Engineer: The target is a PilZ domain-containing protein from Rhodospirillaceae, possibly one domain of a longer chain: MNLTISGREPRRWSRQTCGSEGVLASEAGEVPVTMLDASRGGFKLRFTPDPLALGMLTPLPRDLHVITASQQIYPSTVLWIKDGLAGCRFYQHQSLDDIAILMTSPFRLQPLDMPV
The binder is a nanobody, and this starting sequence is the first baseline: QVQLVESGGGLVQAGDSLRLSCAASGRTDDLLAMAWFRQAPGKEREFVAAIILFSGRTYYADSVRGRFTISKDNAKNTVNLRMNSLKSEDTAIYYCAAVNIYNLRLTRGTSSFDYWGQGTQVTVSS

Analyst: Both chains are numbered sequentially from their first residue. Every structure and every verdict on binding here is computed; nothing has been measured.

Engineer: What does the site look like?

Analyst: It is a mostly greasy patch with polar edges. Target strands supply R62, D63, H65, I67, I73, P75 and T77. Target loops add P59, P61, Y91 and Q92, plus the stretch from L112 to V116. In the starting model, all three CDR loops of the binder touch it.

Engineer: The first mutant pairs D30->L in CDR1 with R108->L in CDR3. Would you keep the D30->L + R108->L variant or drop it?

Analyst: Drop it; predicted binding suffers badly. In the baseline, binder R108 hydrogen-bonds through its side chain to the backbone of target M114, packs against target M114 and V116, and pairs backbone to backbone with target P115. Binder D30 has no steady contact. The mutant's pose is too uncertain to read new contacts. Leucine can't make the arginine's side-chain hydrogen bond, which may matter, but two mutations came together, so neither can be blamed alone.

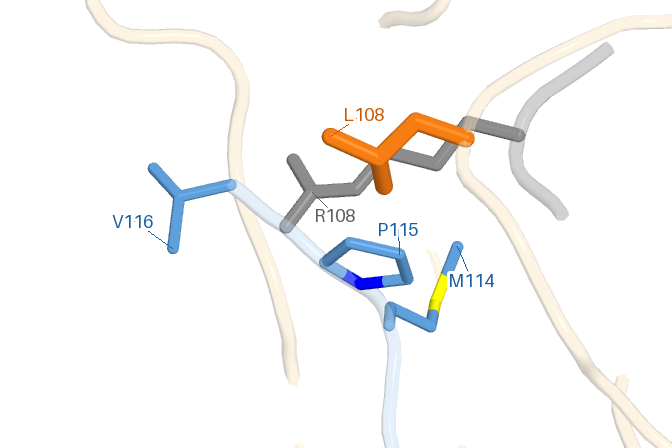
Close-up of R108->L, with the old side chain in gray, the new one in orange and target residues M114, P115 and V116 in blue. Here and below, any dashes link polar atoms that lie close in one sampled model; the text follows the consensus of the predictions, so the two can differ.

Engineer: Now R108->I alone, on the same baseline. Verdict on R108->I?

Analyst: Detrimental, by a large predicted margin. The same arginine contacts with target M114, P115 and V116 are at stake, and again the mutant has no reliable pose. Isoleucine is greasy and has no side-chain hydrogen bond to offer the backbone of target M114, a likely part of the problem. This time the loss belongs to position 108 by itself.

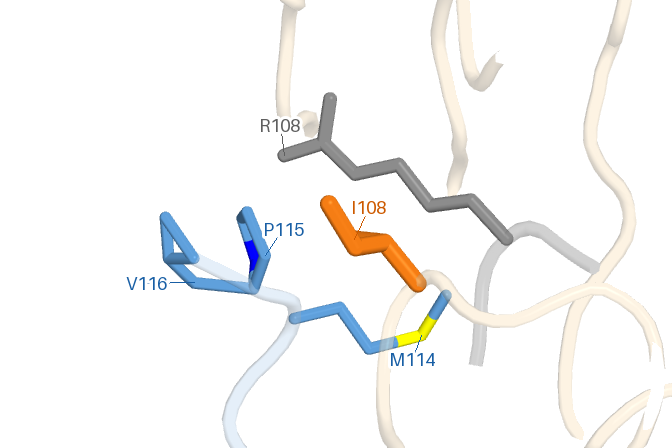
Close-up of R108->I beside target residues M114, P115 and V116.

Engineer: Next is CDR2, with F54->V. Is the interaction with the target likely to be reinforced by F54->V?

Analyst: No, it is likely undermined, and the baseline stays put. Binder F54 packs against target T77, R89 and Y91; V54 keeps only Y91. Binder I52 and L106 also lose their packing on target L112. The simplest inference is that valine is too small to cover what phenylalanine covered.

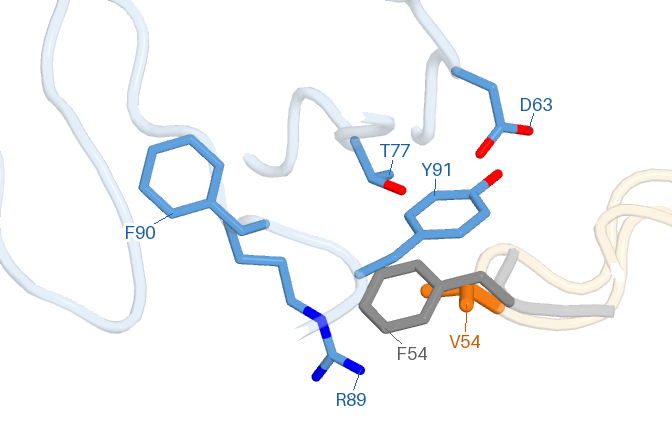
Close-up of F54->V near target residues D63, T77, R89, F90 and Y91.

Engineer: Same position, with a CDR3 change added: F54->R + N103->K. What does the pair do to the binder's affinity for the target?

Analyst: Raises it, by a large predicted step, so this mutant becomes the baseline. R54 gives up target T77 and R89 but still packs on target Y91, and its side chain now hydrogen-bonds to that residue's backbone. That polar bond plausibly helps. Residue 103 only grazes target H65 before and after. Elsewhere, binder Y59 gains a hydrogen bond to target D113, while binder T107 and R108 lose contacts with target P115. The credit is shared until a variant separates the two mutations.

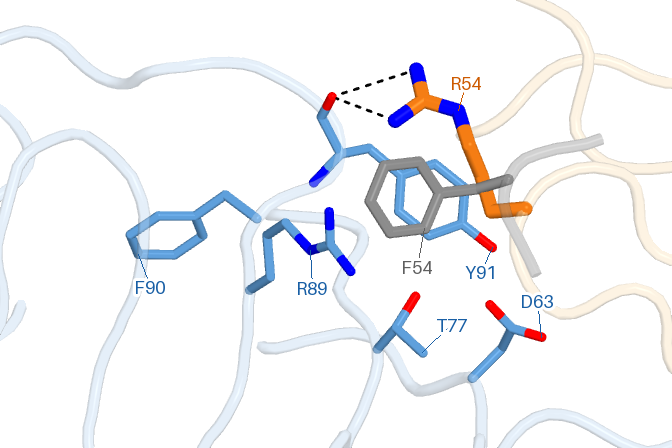
Close-up of F54->R near target residues D63, T77, R89, F90 and Y91.

Engineer: Two CDR2 mutations next. Would you keep the A50->M + R54->P variant or drop it?

Analyst: Drop it; the predicted loss is large. M50 still packs on target M114, as A50 did. P54 still touches target Y91 but loses the arginine's side-chain hydrogen bond, and its own backbone bonds to target R89 instead. Binder D29 and S55 gain backbone hydrogen bonds to target Q92 and D63, yet binder L32 loses target Y91 and R57 loses target P59. Proline has no polar side chain to replace arginine's, a possible factor, though the pair can't be untangled.

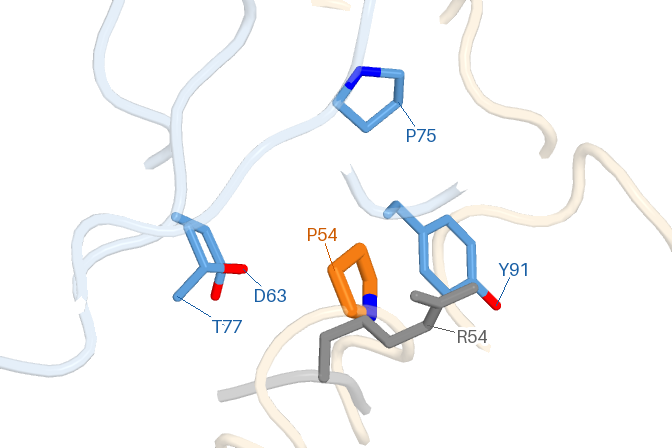
Close-up of R54->P near target residues D63, P75, T77 and Y91.

Engineer: In CDR3, Y102->N + L104->D. Verdict on this mutant?

Analyst: Detrimental, with a large predicted drop. In the baseline, binder Y102 packs on target I73 and P75. Binder L104 packs on target H65, I67 and I73, and its backbone hydrogen-bonds to target Q110. The mutant yields no dependable pose. Putting a polar and a charged side chain against greasy target residues is a likely cause, but the two can't be weighed separately.

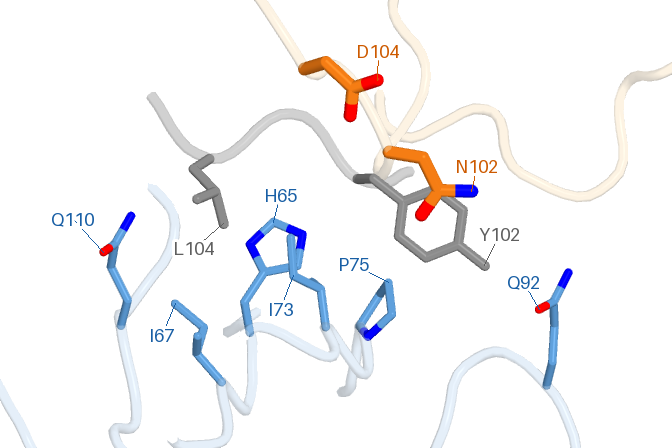
Close-up of L104->D and Y102->N, with the variant laid onto the earlier design's pose, near target residues H65, I67, I73, P75, Q92 and Q110.

Engineer: Now Y59->L in CDR2 with L104->H in CDR3. Is the interaction with the target likely to be reinforced by Y59->L + L104->H?

Analyst: No, it is likely undermined, and heavily. Binder Y59 packs on target M114 and hydrogen-bonds to target D113, a bond leucine's side chain can't make. Binder L104 sits on the target's H65, I67 and I73, where histidine is more polar. Either change could hurt; the model can't place the mutant well enough to tell.

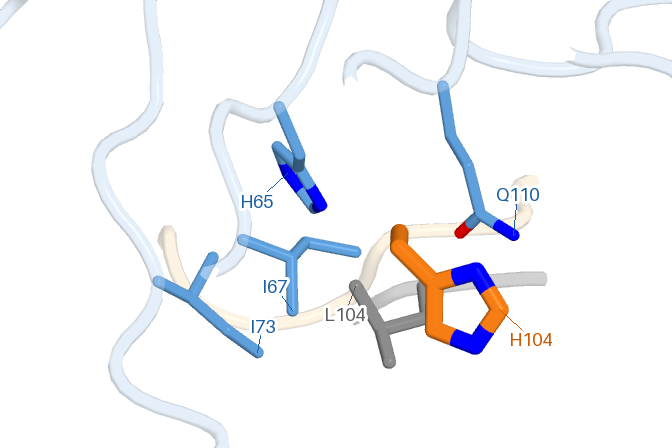
Close-up of L104->H near target residues H65, I67, I73 and Q110.

Engineer: A single CDR3 mutation, I101->M. What does it do to the binder's affinity for the target?

Analyst: Raises it, according to the predictions, and M101 joins the baseline. The backbone hydrogen bond from residue 101 to target H65 stays, as does the packing on target P75 and Y91. Methionine adds contact with target Q92. Its longer, flexible side chain probably suits this spot.

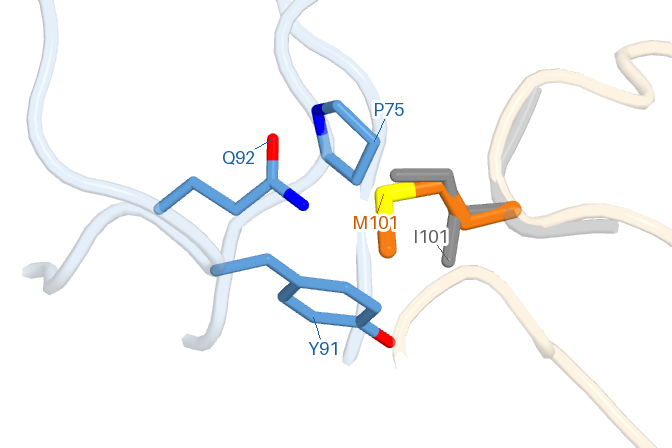
Close-up of I101->M near target residues P75, Y91 and Q92.

Engineer: Back to position 54, with K103 left in place. Would you keep the R54->F variant or drop it?

Analyst: Drop it; predicted binding suffers. F54 regains packing on target T77 and R89 and keeps target Y91, but the side-chain hydrogen bond to the backbone of Y91 disappears. Binder R57 also stops packing on target R62. Since only residue 54 changes, this supports arginine's own value there, and the lost hydrogen bond is a reasonable explanation.

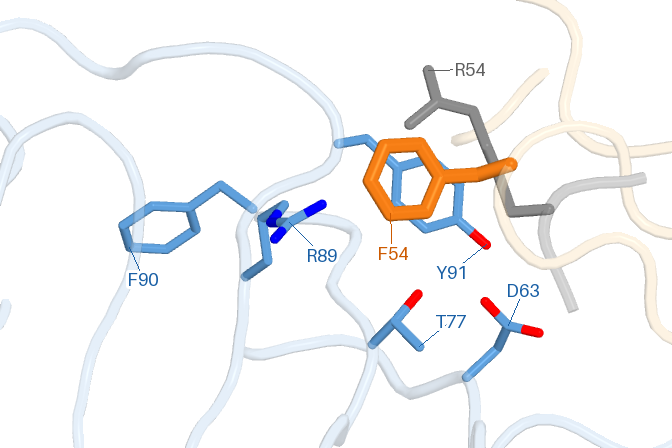
Close-up of R54->F near target residues D63, T77, R89, F90 and Y91.

Engineer: And an aromatic at 101? Verdict on M101->F?

Analyst: Detrimental, and the predicted drop is large. Yet F101 keeps every listed contact: the backbone hydrogen bond to target H65 and the packing on target P75, Y91 and Q92. The contacts therefore don't explain the result. Phenylalanine's stiffer, bulkier ring may fit less well than methionine, but that is only a guess.

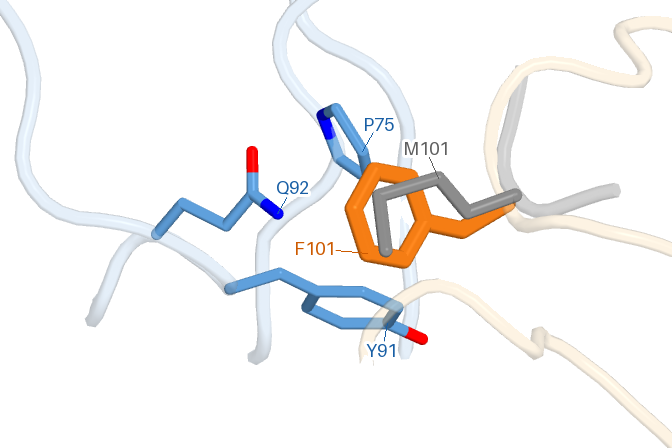
Close-up of M101->F near target residues P75, Y91 and Q92.

Engineer: What about methionine at 54? Is the interaction with the target likely to be reinforced by R54->M?

Analyst: No, it is likely undermined. M54 still packs on target Y91 but loses the side-chain hydrogen bond to that residue's backbone. Methionine is long and flexible too, so length alone doesn't seem to replace arginine's polar end.

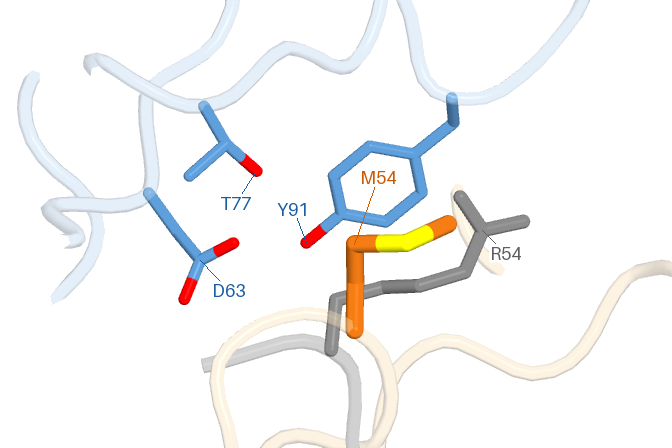
Close-up of R54->M near target residues D63, T77 and Y91.

Engineer: Now Y102->T on its own, in CDR3. What does it do to the binder's affinity for the target?

Analyst: Lowers it, by a large predicted margin. Binder Y102 packs on target I73 and P75, while T102 merely grazes I73. Binder R57 also loses its packing on target R62. Threonine is probably too small to fill the space of the tyrosine ring.

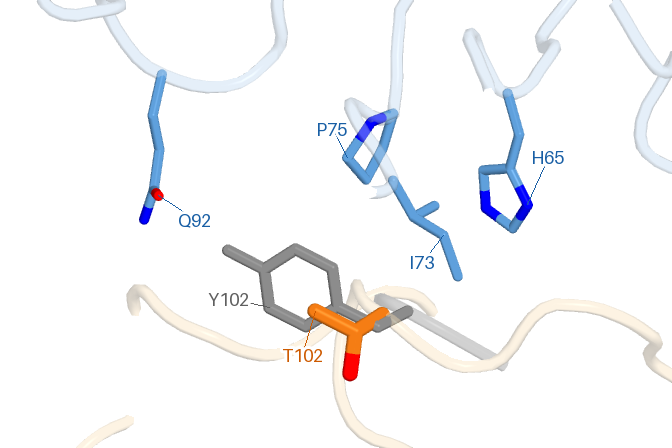
Close-up of Y102->T near target residues H65, I73, P75 and Q92.

Engineer: In CDR2, I52->Y. Would you keep the I52->Y variant or drop it?

Analyst: Keep it; binding is predicted to improve, and this is the new baseline. Binder I52 packs on target D63 and L112. Y52 holds both, adds packing on target D113 and M114, and hydrogen-bonds through its side chain to the backbone of D113. Binder F47 also reaches target M114, though L104 gives up packing on target H65 and I67. A larger aromatic side chain with a polar group seems to suit this mixed surface.

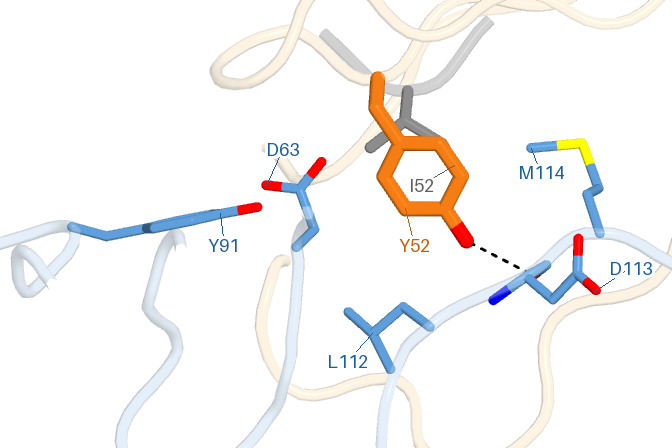
Close-up of I52->Y near target residues D63, Y91, L112, D113 and M114.

Engineer: Nearby in CDR2, S55->N. Verdict?

Analyst: Detrimental, with a large predicted loss. N55 keeps the packing on target P61 and the hydrogen bond to target D63, and even adds packing on D63. Binder Y52, however, loses its own contact with D63. Asparagine is bulkier than serine, so crowding is possible, but the contacts only hint at it.

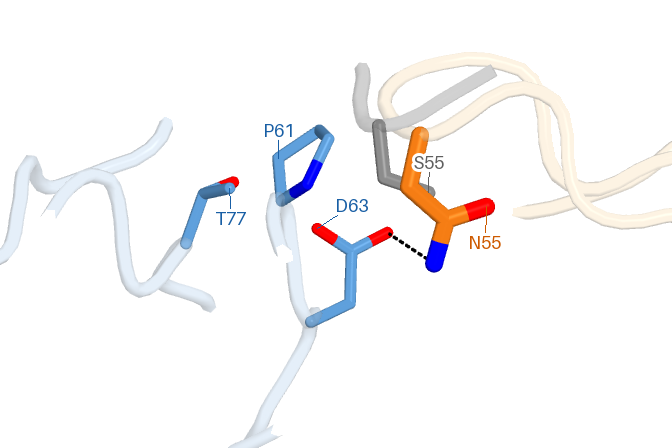
Close-up of S55->N near target residues P61, D63 and T77.

Engineer: Then R57->I in CDR2 with R105->S in CDR3. Is the interaction with the target likely to be reinforced by R57->I + R105->S?

Analyst: No, it is likely left as is, so the baseline doesn't change. Binder R57 packs on target P59 and R62, with its positive charge close to that of R62. I57 keeps R62 and loses P59. Residue 105 goes from grazing target Q110 to no steady contact. Relief from the like charges may offset the lost packing, though the pair is only tested together.

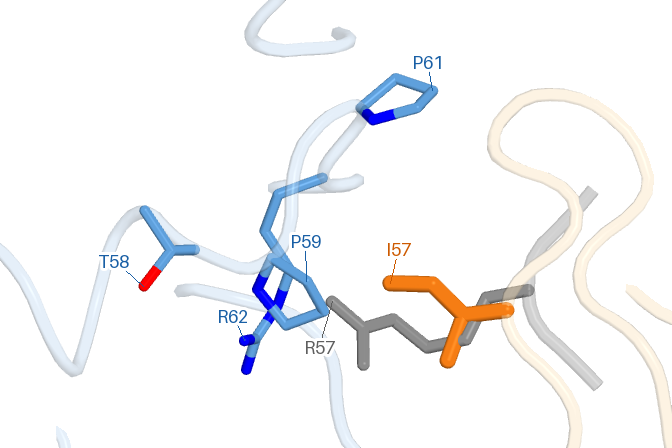
Close-up of R57->I near target residues T58, P59, P61 and R62.

Engineer: In CDR1, L32->F. What does it do to the binder's affinity for the target?

Analyst: Lowers it, with a large predicted drop. F32 packs on target Y91 and L112 just as L32 did. Binder T107 gains target P115, while Y52 loses its packing on target D113. Those shifts don't account for so large a fall; the larger ring may simply fit poorly.

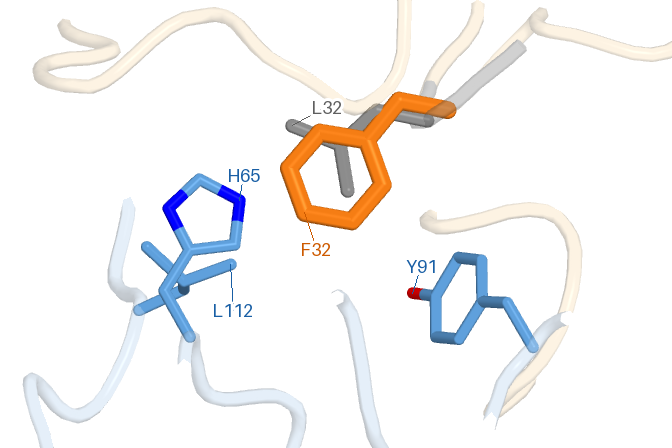
Close-up of L32->F near target residues H65, Y91 and L112.

Engineer: Where does that leave the design?

Analyst: The best design is the I52->Y mutant, which also carries F54->R, N103->K and I101->M. It is predicted to bind far better than the start, with a confidently modelled interface: QVQLVESGGGLVQAGDSLRLSCAASGRTDDLLAMAWFRQAPGKEREFVAAIYLRSGRTYYADSVRGRFTISKDNAKNTVNLRMNSLKSEDTAIYYCAAVNMYKLRLTRGTSSFDYWGQGTQVTVSS

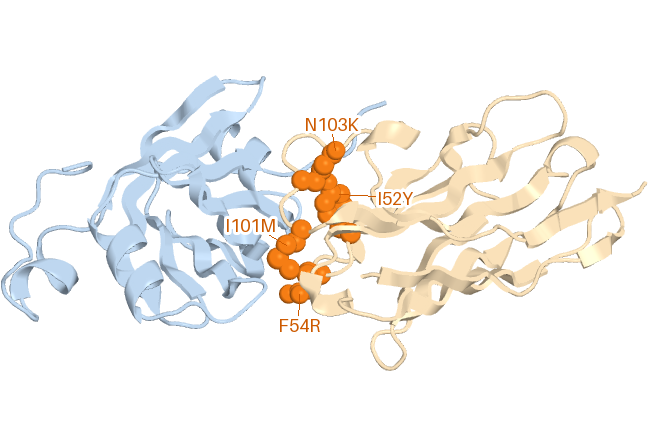
The whole final complex, with the target in pale blue, the binder in pale orange and the side chains that differ from the start as orange spheres.

Engineer: So what does this target want from a binder?

Analyst: The predictions favor a long, polar arginine at 108 and another at 54, each hydrogen-bonding to target backbone, at M114 and Y91 respectively. Hydrophobic replacements fare worse at both. At 52, tyrosine beats isoleucine by spreading over target D63 and L112 to M114.

Against target I73 and P75, keep tyrosine at 102; threonine alone is costly. Flexible methionine is favored at 101, leucine at 32 and small serine at 55. Avoid phenylalanine at 101 or 32 and asparagine at 55, even though their direct contacts look sound: a preserved contact list doesn't guarantee preserved binding.

Other lessons are looser. Leucine at 104 and tyrosine at 59 look worth keeping, but they were changed only in pairs, as was alanine at 50. Position 57 seems tolerant, again judged only alongside a change at 105. The separate contribution of lysine at 103 remains unknown.